Design review of a minibinder against a Rickettsia PIN domain-containing protein

Target sequence: MIMNKCILDSSALLALFNSEKGWEKVEELLPLSIMSTVNIAEVVAELDKKLAVSSIQSKEMIIAAINKIVPLDFDQSIEVGRLRKGHSFNL

Starting binder, 94 residues: RPPPGPLGWTVQSRSGSIRGLVALSAEGAASIRSREAVEDLRRRAQRRVRRVDPRATVVVIRLPKNPSPLFRRSDADAADVADALEDFLRELEQ

The site was largely helical. The binder's third strand and adjoining loop lay against target L16, F17, W23, L30, L51, M61, A64 and A65. Its first two strands hydrogen-bonded to target Q57 and the L51 backbone, while binder R14 and R35 formed salt bridges with target D48 and E20. All structures and binding effects described here were computed, and none were measured.

L21Y+R33I+P69L, made in the starting binder, strongly disfavored predicted binding, and no reliable pose emerged. Binder L21, on the second strand, had grazed target V53 and Q57. In the loops, R33 had rested on target W23 and P69 had no stable contact. The three effects could not be separated.

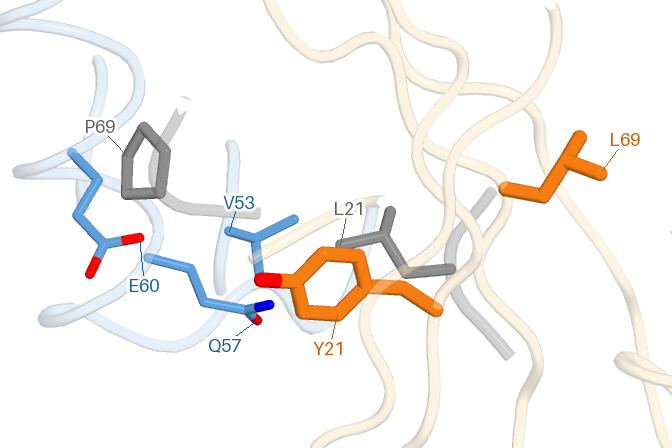
L21Y and P69L on the earlier pose near target V53, Q57 and E60, with old side chains gray, new ones orange and target residues blue. Here and below, any dashes link polar atoms that lie close in one sampled model; the text follows the consensus of the predictions, so the two can differ.

The Q12R+R62M+P64Q change sharply decreased predicted affinity, leaving the pose uncertain. Binder Q12 had hydrogen-bonded to target Q57, and P64 had sat against target L30, A64 and A65. On the third strand, R62 had touched target L16, F17 and W23 and hydrogen-bonded to S19, which methionine's side chain would do poorly.

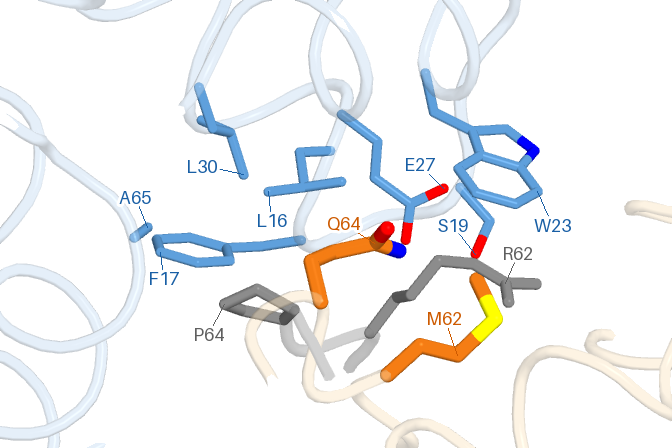
R62M and P64Q on the earlier pose, with target F17, S19, W23 and L30.

R14L greatly impaired modelled binding and gave no dependable pose. Leucine on the first strand could not reproduce arginine's salt bridge with target D48, and may also have been a poor neighbor for that acid.

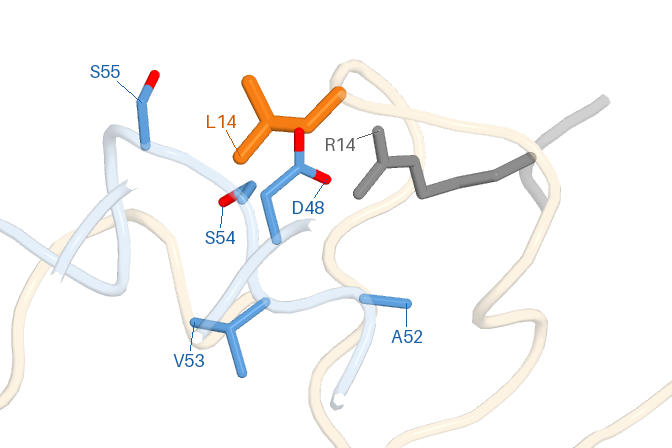
R14L on the earlier pose, beside target D48 and A52.

Q12N left the predicted hold about as it was, and the start remained the current lead. The shorter first-strand amide gave up its hydrogen bond to target Q57 and only brushed A52 and Q57, suggesting that this bond was dispensable.

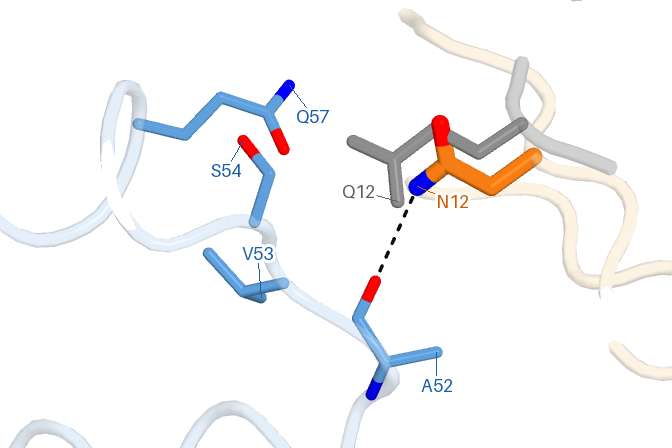
Q12N beside target A52 and Q57.

With R14E+R33G+R62K, predicted binding worsened severely and no pose was trustworthy. The swaps put an acid where the binder had faced target D48, removed the side chain lying on target W23, and replaced the guanidinium of binder R62 with a smaller amine. Any of these could have contributed.

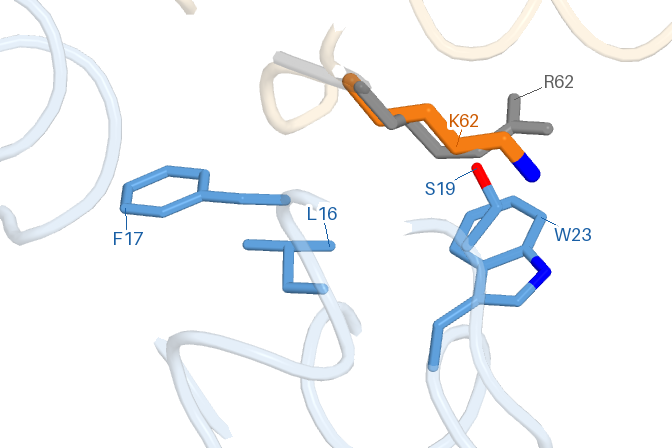
R62K with target L16, F17, S19 and W23.

For predicted binding, I61M was roughly neutral, and it was not kept. The flexible third-strand methionine still touched target M61 and also reached target F17 and L47. Binder L70 and F71 gained contacts around target Q57, while binder L63 left target F17. The added contacts brought no clear benefit.

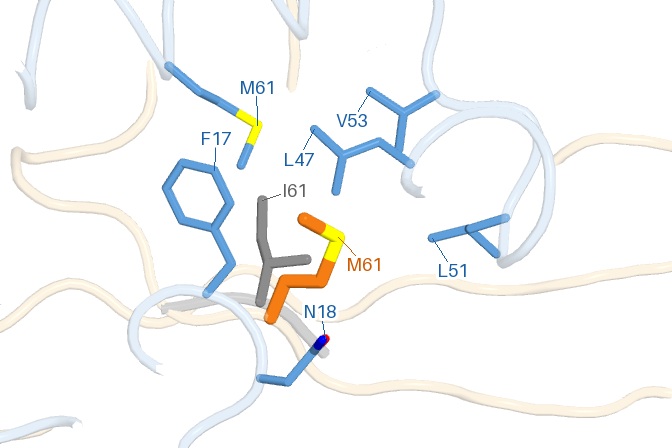
I61M among target F17, L47 and M61.

R14G had an essentially neutral influence on predicted binding, so the current lead stood. Glycine lost the salt bridge with target D48 and made no lasting contact in its place. Loss of that bridge alone was therefore unlikely to explain the leucine result.

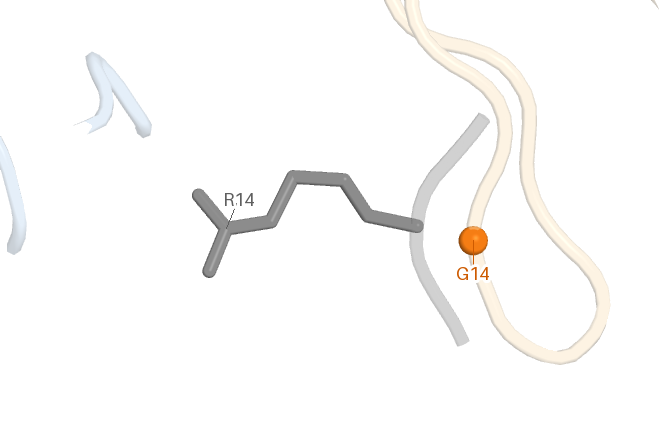
R14G with the old binder laid onto the new pose and no target residue close enough to draw.

The R19V+V38T+R62W change greatly decreased computed affinity, with no credible pose. Second-strand R19 had hydrogen-bonded to the backbone of target L51 and leaned on A52, while V38, in the binder's first helix, had skimmed target S19. Valine could not supply that hydrogen bond, and tryptophan may have crowded target F17 and W23.

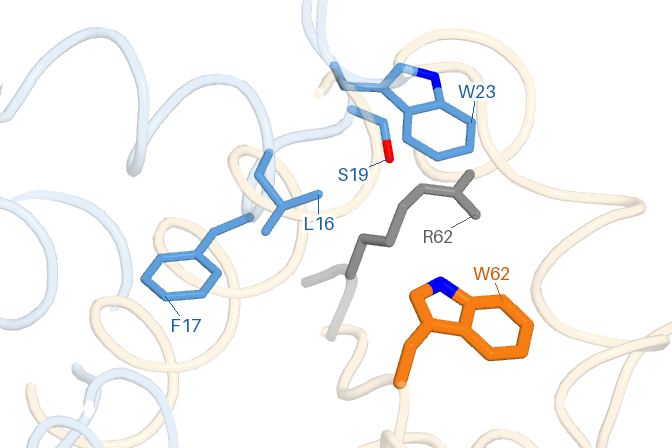
R62W on the earlier pose, with target L16, F17, S19 and W23.

R19W badly impaired predicted binding on its own, again without a reliable pose. A rigid indole probably could not follow arginine's path past target A52 to the backbone of L51.

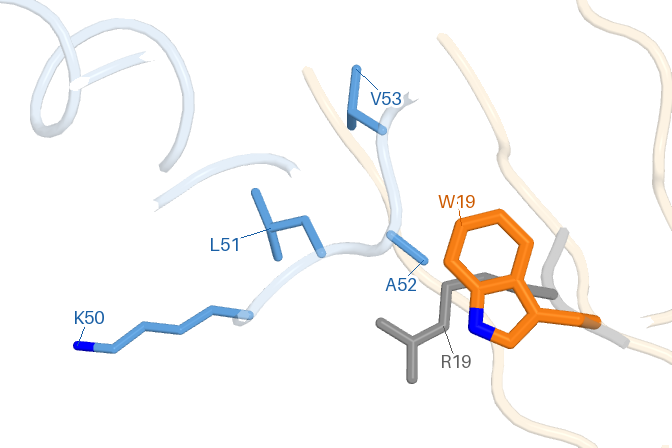
R19W on the earlier pose, near target K50, L51 and A52.

Q12N+L21Q+D80A left the predicted hold tighter and became the current lead. Binder N12 now hydrogen-bonded to the backbone of target A52. Binder Q21 bonded to the backbones of target L51 and A52, where leucine had offered only glancing contact nearby. Position 80, in the binder's second helix, had no stable target contact before or after. Amides suit exposed backbone, which plausibly explained the gain, but Q12N alone had been neutral and neither other swap was isolated.

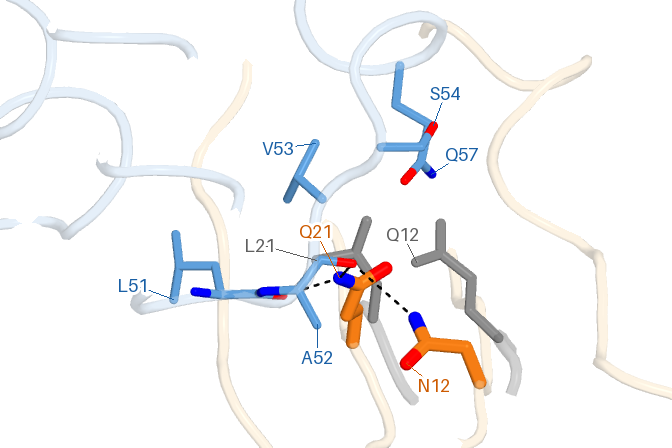
L21Q and Q12N with target L51, A52, V53 and Q57.

With Q21F+L63Y+F71L, modelled binding fell far below the new lead's, and the pose was unresolved. Phenylalanine could not make the hydrogen bonds of binder Q21. The other swaps altered two binder side chains resting on target M61, enlarging L63 and shrinking F71, so the cause remained ambiguous.

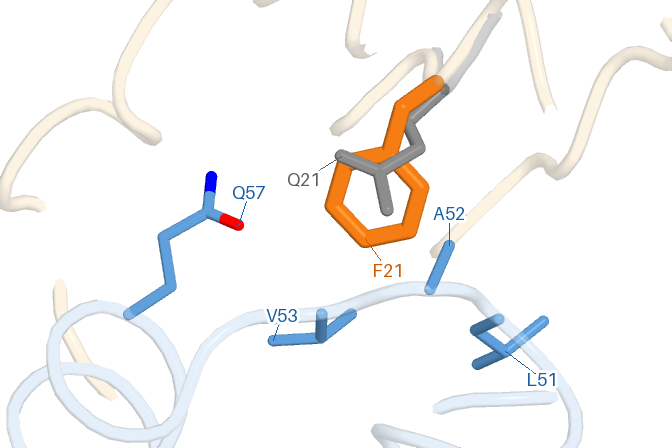
Q21F on the earlier pose, facing target L51, A52 and Q57.

For predicted binding, R14Q was detrimental. Glutamine lost the salt bridge to target D48 and found no steady partner. Glycine had shed the same bridge harmlessly in the starting binder, so the contacts did not fully explain this result.

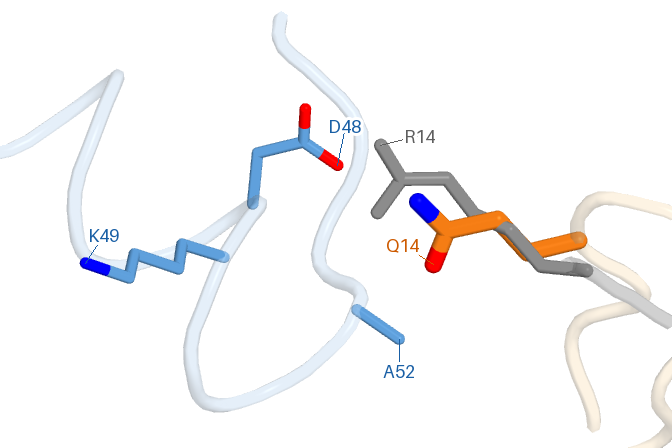
R14Q near target D48, K49 and A52.

R33I by itself strongly disfavored predicted binding and yielded no secure pose. This loop arginine had lain against target W23 and hydrogen-bonded to it through its own backbone. Isoleucine retains those backbone groups, so the loss more likely involved arginine's long, charged side chain, which suits an aromatic ring, or the shape of the loop.

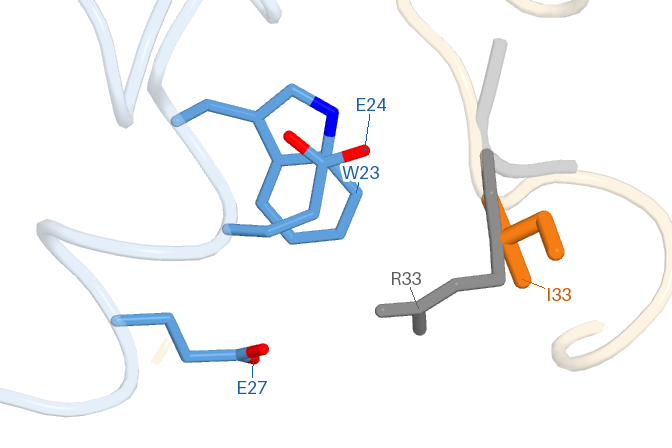
R33I on the earlier pose, beside target W23, E24 and E27.

The R35Q+I61V+L70Y change decreased predicted affinity by a wide margin. Binder Q35, in the first helix, touched target S19 instead of pairing with E20, and binder V61 met target M61 instead of L51. In the loop, Y70 retained contact with target Q57 and E60 but lost leucine's contact with I56. Binder Q21 also lost its bond to target A52. No single swap could be blamed.

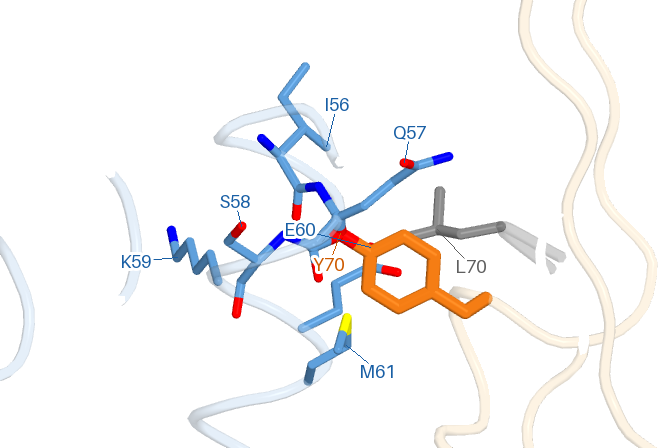
L70Y with target I56, Q57 and E60.

R19Y+R33I+R35H severely impaired modelled binding, and no convincing pose was found. In the current lead, these arginines had engaged the backbone of target K50, target W23 and target E20, respectively. R33I had been very damaging alone, so little could be learned about its companions.

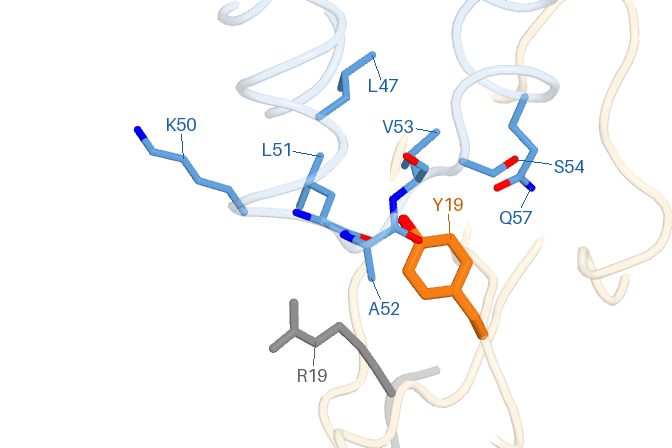
R19Y on the earlier pose, near target K50, L51 and A52.

R14E+R19N+R62N left the predicted hold much looser and the pose undetermined. Glutamate would be expected to repel target D48. The two asparagines were probably too short to reach the target K50 backbone or span target L16, F17 and W23 as the arginines had.

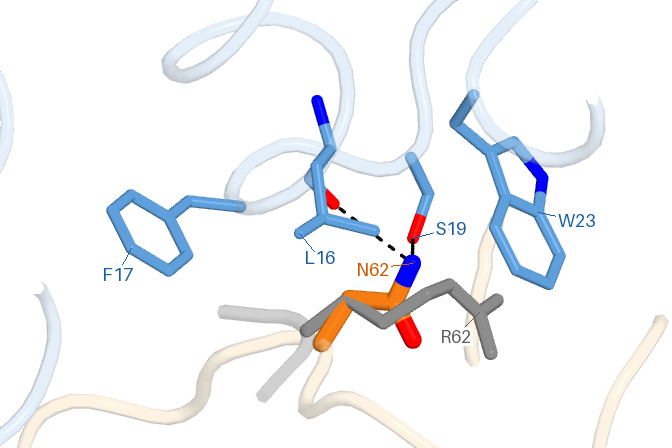
R62N with target L16, F17, S19 and W23.

With I61L, predicted binding worsened. The binder's side chain moved from target L51 to target F17 and M61, and binder Q21 lost its bond to target A52. Methionine had reached F17 and M61 without penalty in the starting binder, so a subtler matter of fit may have been responsible.

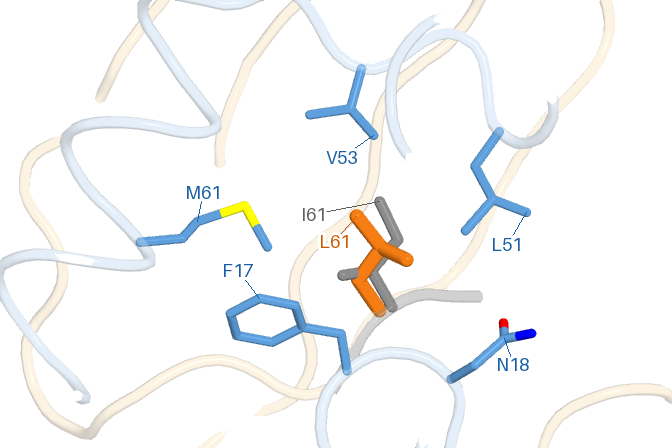
I61L among target F17, L51 and M61.

For predicted binding, R14F+R33Q+R35T was highly detrimental, with no well-defined pose. The swaps removed the positive charges paired with target D48 and E20 and shortened the side chain on target W23, all at once, so their shares were unknown.

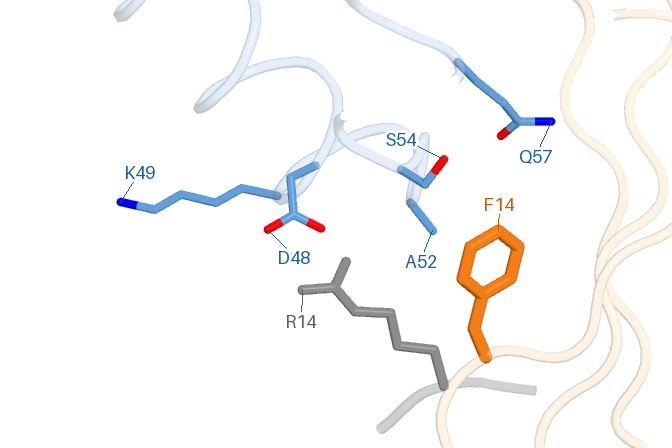
R14F on the earlier pose, near target D48, K49 and A52.

A23F favored predicted binding and became the current lead. Alanine on the binder's second strand had made no steady contact, whereas phenylalanine lightly touched target Q57 and M61. Binder I61 gained target F17 and binder F71 gained target E60, although binder Q21 lost its bond to target A52. With so little direct contact, the ring may have helped by settling neighboring side chains.

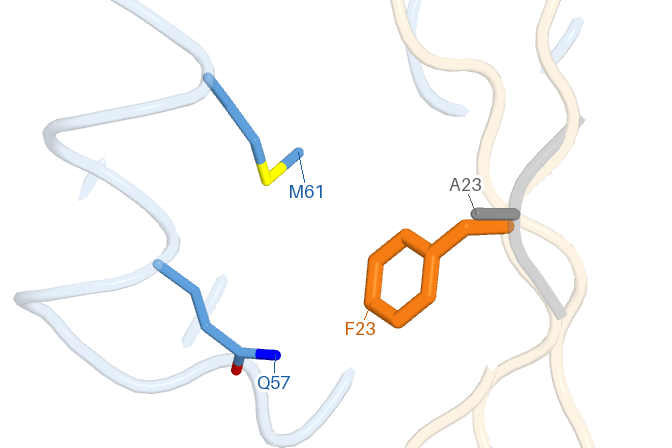
A23F beside target Q57 and M61.

The best design overall carried Q12N+L21Q+A23F+D80A. It had a confidently modelled interface and was predicted to bind far better than the start.

Final binder: RPPPGPLGWTVNSRSGSIRGQVFLSAEGAASIRSREAVEDLRRRAQRRVRRVDPRATVVVIRLPKNPSPLFRRSDADAAAVADALEDFLRELEQ

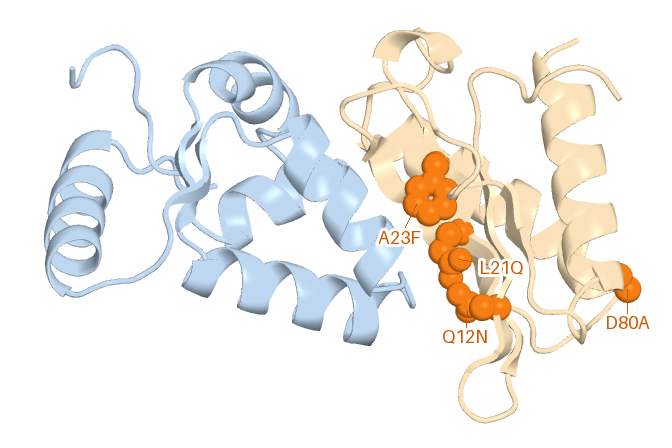
The whole final complex, with the target pale blue, the binder pale orange and side chains that differ from the start as orange spheres.

The predictions favored a binder with nonpolar side chains over target F17, L51, M61, A64 and A65, supplied by V59, I61, L63 and P64. Binder L70 and F71 extended that cover to target I56, Q57 and E60, with phenylalanine preferred over alanine at binder position 23. At binder position 61, isoleucine or methionine looked safer than leucine. The exposed backbone of target L51 and A52 appeared to suit amides at binder positions 21 and 12, although these helped only as part of a combination.

The predictions also favored keeping arginine at binder position 33, against target W23, and at 19, beside target A52. Isoleucine at the former and tryptophan at the latter were each very costly alone. Binder R62, spanning target L16, F17, S19 and W23, looked worth keeping too, since every variant replacing it fared far worse, though always alongside other swaps. Opposite target D48, binder position 14 was served well by arginine and tolerated glycine, while leucine and glutamine were the swaps to avoid.